Side-chain swaps in a minibinder against a NIPSNAP family protein

The target was a NIPSNAP family protein from Chloroflexota.

Target sequence: MFFELRVYPLKPGKSQEFARYMDEEIIPYQLSKGMTVLASFLNDAEDTYVWIRRFADEAEKEALYDAVYNNDYWQNEVSPKLPHLMDRAGIEVTILKATPRSFMQ

Starting binder: GLDYIRLLIRYFKKKESPKGVESVLRILQILYPKNSNAAYFLDQGAALVKDPKKAGSEEAYVKELAEILLSIVDAIEQ

Computed backbone of the complex, before any changes:
Amino acid sequence: MFFELRVYPLKPGKSQEFARYMDEEIIPYQLSKGMTVLASFLNDAEDTYVWIRRFADEAEKEALYDAVYNNDYWQNEVSPKLPHLMDRAGIEVTILKATPRSFMQ
Amino acid sequence: GLDYIRLLIRYFKKKESPKGVESVLRILQILYPKNSNAAYFLDQGAALVKDPKKAGSEEAYVKELAEILLSIVDAIEQ
């Protein structure tokens, strides 16, 4: 089991719009495919969005990535809206493992 | 917080989404694993997911799991 820490640089003035889109559209959609999303944050400066996903193993991650991203809805309706709101080239993803005393396992 | 989880539960129930309601159960299991008020309902949800055909249909499974999830959330708030 492991986590993805995902860090997205946001376009100036777009933080509230992006966070709303994540909360109302993207996260419910990803949950509907079986993705586990555990956290969603803006930093204090509101120039960075941070969220956390969890996977049982690499096979589950591969299957969920295919289910979530490899379809017409994501490619034609979601993906084209993102460059207006955030800098896709600046996305940073860090793979994390919980320590034994982490509240999030 | 929990108000959003309730909205998600009702959304996935209306959409008849098995993976959606299962994802909400998984979130609740991860975030509230030892909540004594919710323990009974967490166990009921886990048992249903382990044997979904016990509900009689996929539609009944989604509805039953959604009701268990609402009970978990209510118990956490007590």

All effects on binding described here, like the structures behind them, were computed by a prediction model rather than measured at the bench.

1. The first candidate was Y11R+S17N+R26S. Binder Y11 had grazed target P28, S17 had grazed target S32, and R26 had hydrogen-bonded to target T36 and the G34 backbone. Computed binding went up, and this became the working design. N17 hydrogen-bonded to the S32 backbone, S26 kept a bond to T36, and R11 stayed marginal. Binder S23 now met target G34 and binder I30 met target M104, although binder F12 left P28. A smaller residue at 26 may have let helix 2 settle closer, but no swap was tested alone.

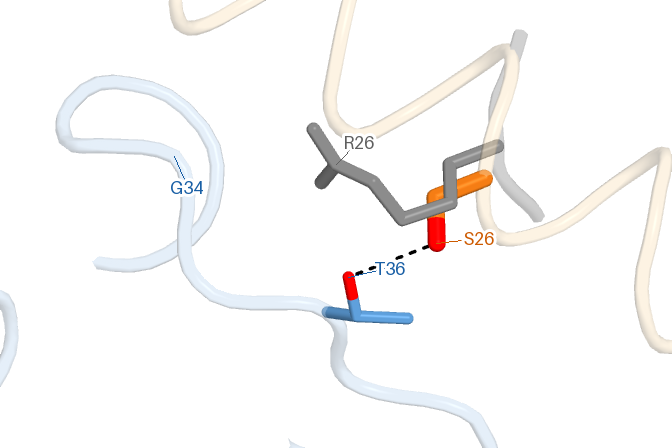
R26S beside target G34 and T36, with the old side chain gray, the new one orange and target residues blue. Each close-up shows one of several predicted models, with close polar atoms joined by dashes; the text counts only contacts that most of the models share.

2. Next came N17Q+G20S+S23I. Binder N17 had bonded to the target S32 backbone, G20 had brushed target L31 and S32, and S23 had hydrogen-bonded to the target L31 backbone. Predicted affinity was far lower. The binder could not be placed reliably. Isoleucine lacks serine's hydroxyl, and extra bulk at 20 and 23 may have crowded a close approach.

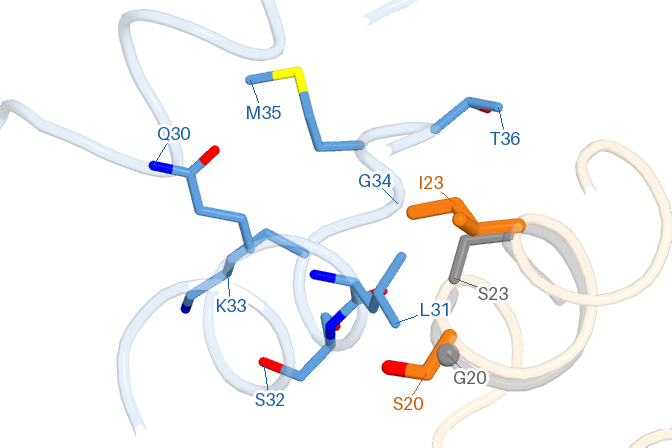
S23I and G20S overlaid on the earlier pose, with target Q30 through T36.

3. S26H replaced the binder serine that had hydrogen-bonded to target T36. It underperformed badly in silico. Histidine only skimmed T36, and the contacts of binder S23 with target G34 and binder I30 with target M104 disappeared, despite gains at binder Y4 and N17. The ring was probably too large to let helix 2 lie close.

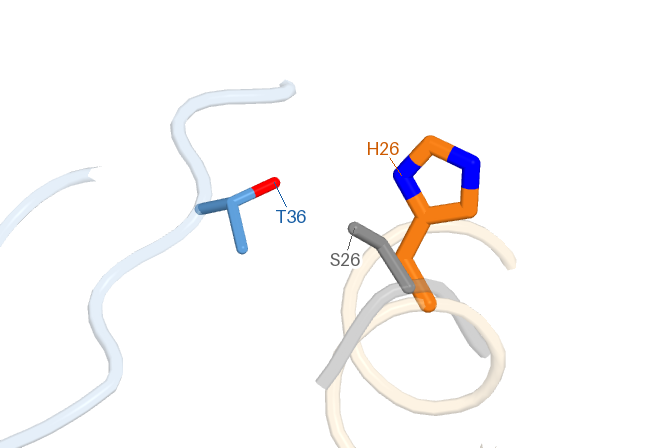
S26H next to target T36.

4. F12L+N17H changed the binder ring resting on target L31 and S32, along with the asparagine bonded to the S32 backbone. Computed binding went down steeply. No dependable pose emerged. Leucine may have covered too little surface, or histidine may have missed the backbone bond.

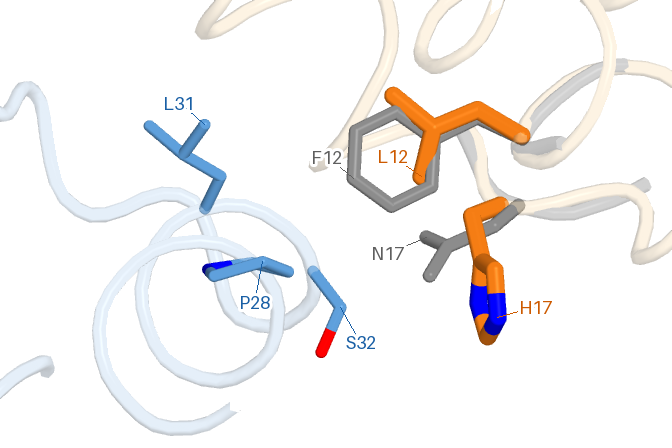
F12L and N17H on the earlier pose, near target P28, L31 and S32.

5. S71K altered a serine in binder helix 4 that had no lasting contact with the target. Predicted affinity was essentially unchanged, and the swap was not kept. Lysine made no lasting contact either, as expected away from the interface.

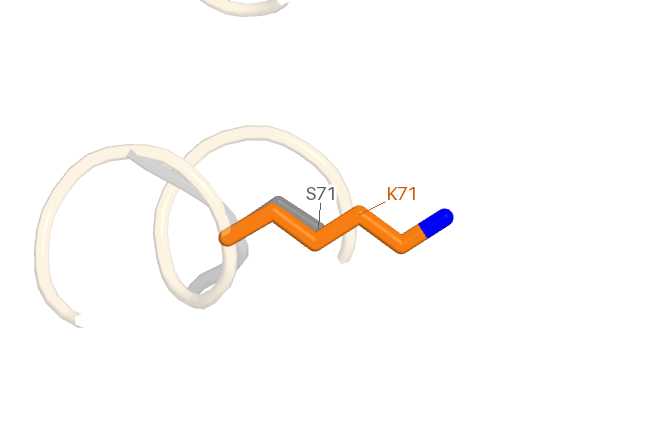
S71K, with no target residue near enough to draw.

6. In N17H+K19Y+S26N, the outgoing binder residues had engaged target S32, K33 and T36, respectively. This candidate greatly underperformed the working design in silico. Its placement was too uncertain to read contacts from. A larger residue at 26 was one suspect, given S26H, but either other swap could have contributed.

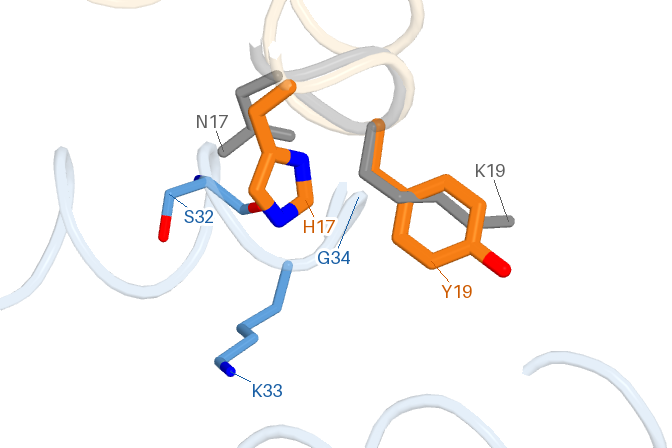
K19Y and N17H superimposed on the earlier pose, by target S32, K33 and G34.

7. S23D+I30V involved the binder serine bonded to the target L31 backbone and the isoleucine lying against target L38, R54 and M104. The result was much lower predicted affinity, with no trustworthy pose. Charged aspartate cannot donate a hydrogen bond as serine can and is costly to bury, while valine has less reach than isoleucine. Either could have explained the loss.

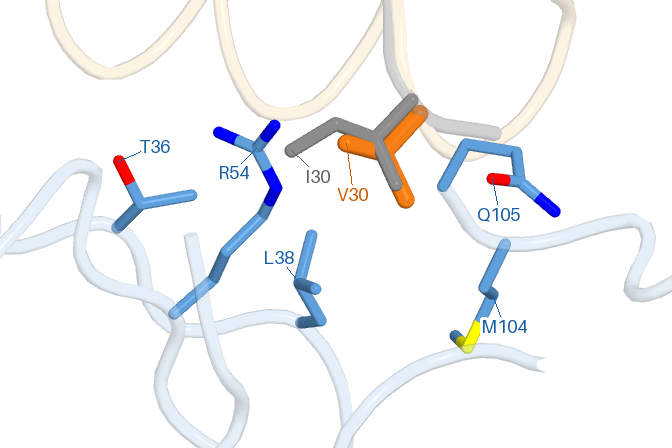
I30V on the earlier pose, among target T36, L38, R54, M104 and Q105.

8. L7K+I27V paired a swap at binder L7, which had no regular target partner, with one at binder I27, which had touched target L31 and L38. Predicted affinity was higher, and both swaps entered the working design. V27 kept only L38, while binder L31 gained contact with L38 and binder Y4 with target D23. Trimming a methyl group may have helped its neighbours seat, though a contribution from K7 could not be excluded.

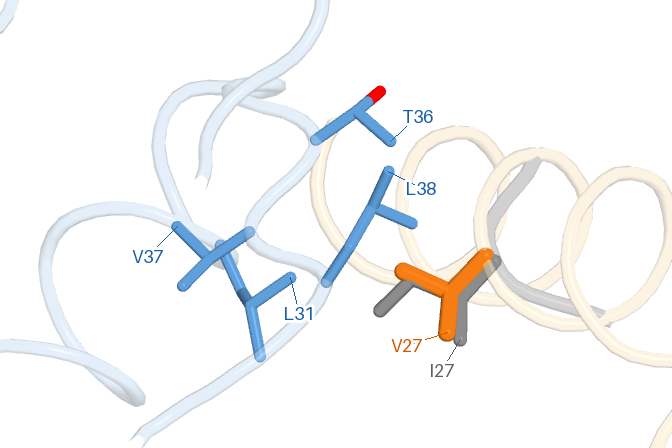
I27V with target L31, T36, V37 and L38.

9. Y4E+V27R+L31M followed. Binder Y4 had leaned on target D23 and hydrogen-bonded to its backbone, V27 had touched target L38, and binder L31 had touched target L38 and M104. Computed binding fell a long way, and the model found no convincing arrangement. Plausibly, glutamate was repelled by D23, and a long, charged arginine fitted poorly against nonpolar L38.

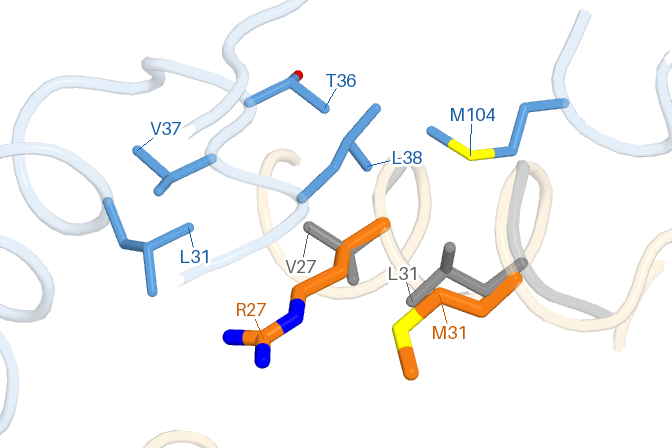
V27R and L31M overlaid on the earlier pose, near target L31, L38 and M104.

10. Y4F+S23D+V27L changed the binder residues bonded to the backbones of target D23 and L31, plus the valine against target L38. In silico, it underperformed by a wide margin. The binding geometry was unresolved. Removing the hydroxyls at 4 and 23 probably sacrificed those bonds, and leucine added bulk where valine had sufficed.

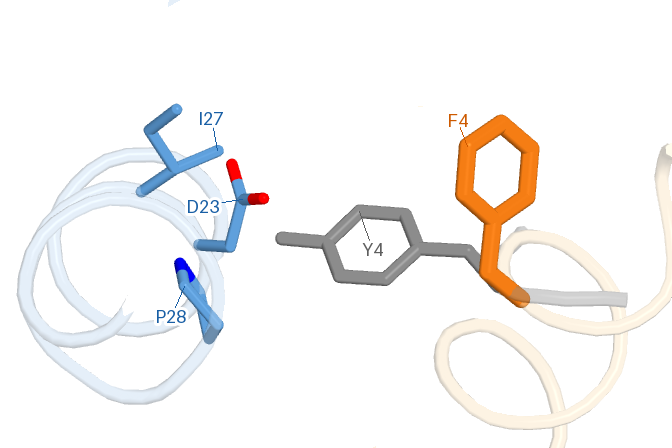
Y4F on the earlier pose, beside target D23, I27 and P28.

11. Before F12M+N17Q+K19G, binder F12 had covered target L31 and S32, N17 had bonded to S32, and K19 had lain along target K33. Predicted affinity dropped sharply. Without a reliable pose, the cause stayed open: methionine gave up the flat ring, glutamine moved the amide outward, and glycine removed a contacting side chain while perhaps loosening helix 2.

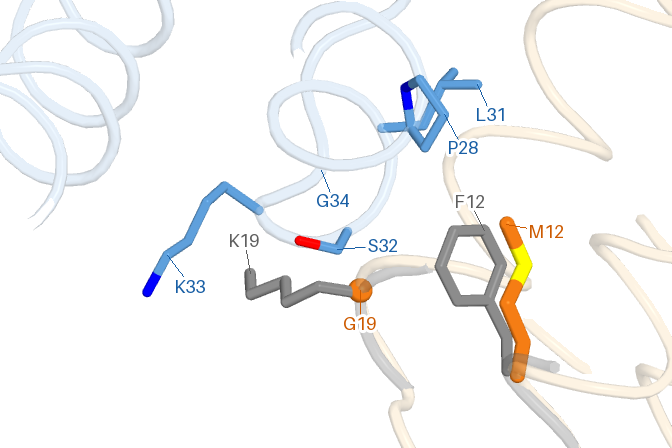
K19G and F12M superimposed on the earlier pose, with target P28 and L31 through G34.

12. K34N replaced a binder loop lysine that had made no persistent contact with the target. It outperformed the working design in silico and was carried forward. N34 made none either, so contacts did not explain the gain. Asparagine often suits turns and may have favored the loop's shape.

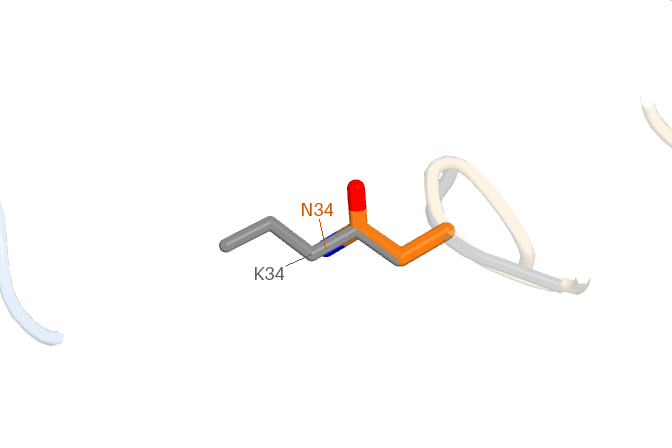
K34N, with no target residue within drawing range.

13. L31F+P33A changed the binder leucine against target L38 and M104 and a proline that had grazed target F103. Computed binding went down heavily. F31 still reached L38 and M104, while A33 lost touch with the target. Those small differences explained little; the ring may have fitted less well, or the loop may have needed proline's rigidity.

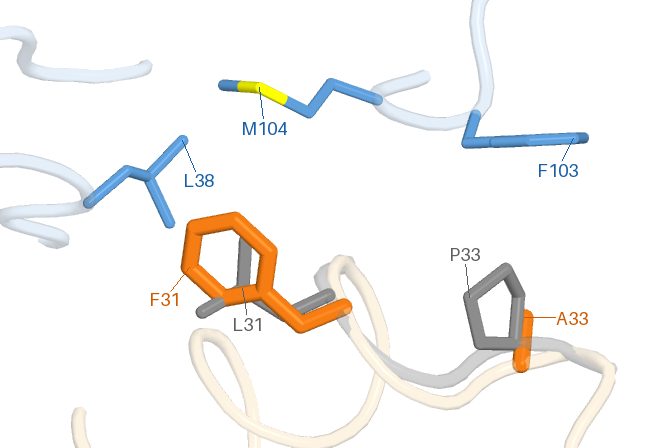
L31F and P33A near target L38, F103 and M104.

14. R11H exchanged a binder arginine that had only brushed target E24 and P28. Predicted affinity came out far lower. H11 had no consistent partner, and binder Y4 no longer rested on target D23. Arginine's positive charge near acidic E24 may have mattered more than its light contact suggested.

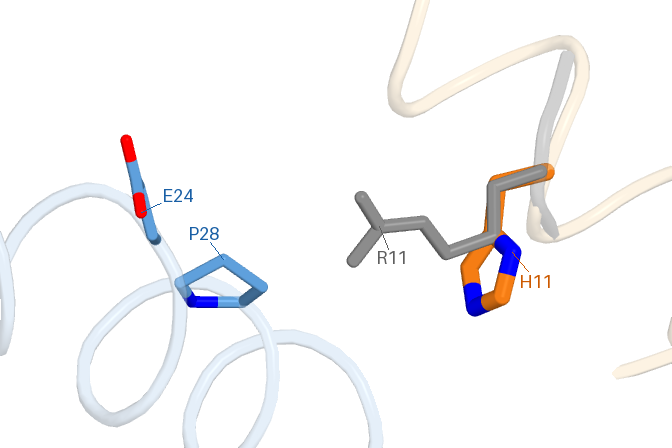
R11H beside target E24 and P28.

15. Y4H replaced the binder tyrosine that had lain against target D23 and bonded to its backbone. A large fall in computed binding followed. Histidine held no stable contact with the target, probably because it was too short to span the distance covered by tyrosine's ring and hydroxyl.

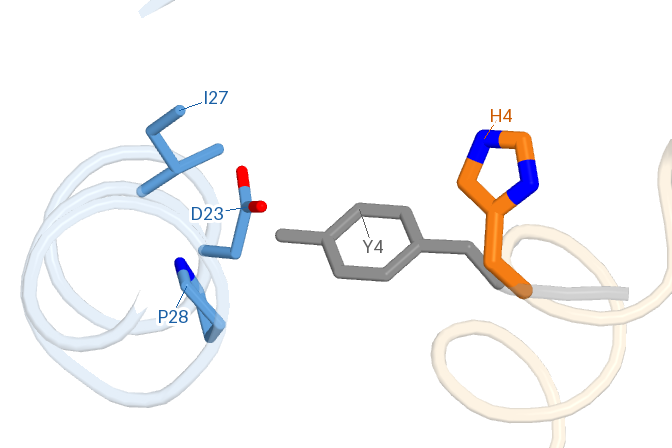
Y4H with target D23, I27 and P28.

16. I30Q put an amide where binder isoleucine had nestled against target L38, R54 and M104. The candidate strongly underperformed in silico. Glutamine kept L38 and R54 and added a hydrogen bond to the target Q105 backbone, but lost M104. Binder L31 also lost target L38 and M104, and binder Y4 its packing against target D23. The new bond apparently could not repay the disruption of a hydrophobic cluster.

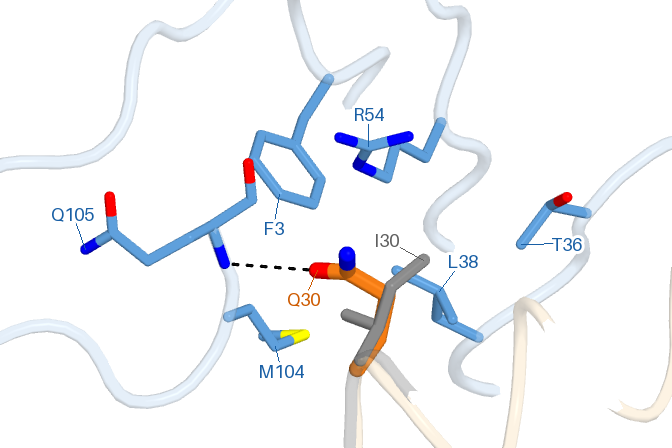
I30Q among target L38, R54, M104 and Q105.

17. K7L+S26R+V27I restored three starting residues. Binder K7 had lacked a regular partner, S26 had bonded to target T36, and V27 had touched target L38. Predicted affinity was much lower. R26 bonded to T36 and the target G34 backbone, and binder I27 met target L31 in place of L38. Binder N17 gained packing against target S32, but binder S23, I30 and L31 lost target G34, M104 and L38, respectively. Together with candidates 1, 3 and 8, this suggested that bulk at 26 and 27 kept helix 2 from seating fully.

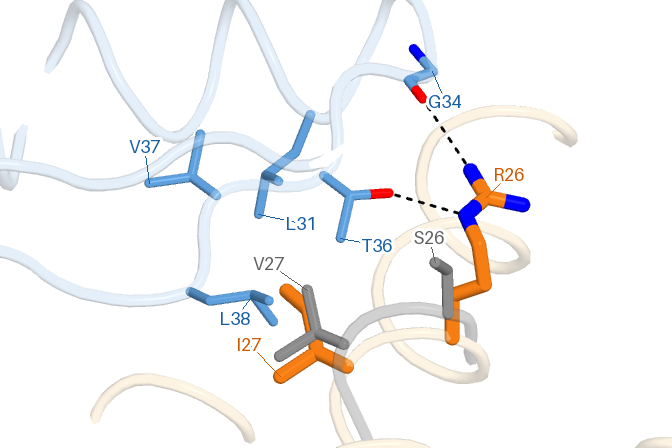
V27I and S26R with target L31, G34, T36, V37 and L38.

The best design overall was candidate 12, carrying L7K+Y11R+S17N+R26S+I27V+K34N. Its predicted affinity was far higher than that of the starting binder, and its interface was modelled with confidence.

Final binder: GLDYIRKLIRRFKKKENPKGVESVLSVLQILYPNNSNAAYFLDQGAALVKDPKKAGSEEAYVKELAEILLSIVDAIEQ

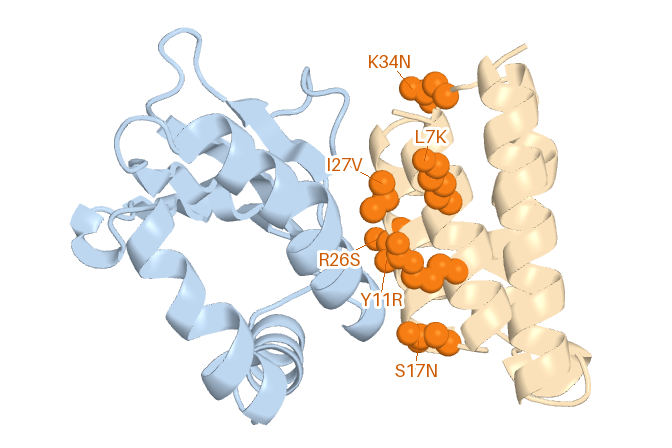
The final complex, with the target pale blue, the binder pale orange and side chains that differ from the start as orange spheres.

The predictions favored a binder whose helix 2 combined small residues with a hydrophobic end. Serines at 23 and 26 bonded to the target L31 backbone and target T36, while aliphatic binder V27, I30 and L31 covered the patch around target L38 and M104. Elsewhere, they favored tyrosine at 4 to reach target D23, arginine over histidine at 11 near target E24, and asparagine over lysine in the loop at 34. Binder L8, F12, N17 and K19 completed the interface along target P28 and L31 through K33, though none was tested alone.

The clearest things to avoid were histidine at binder positions 4, 11 or 26 and polar glutamine at 30. Combined swaps also argued, less directly, against bulk or charge at 23 and 27. An extra hydrogen bond was not favored when it came at the expense of close nonpolar packing.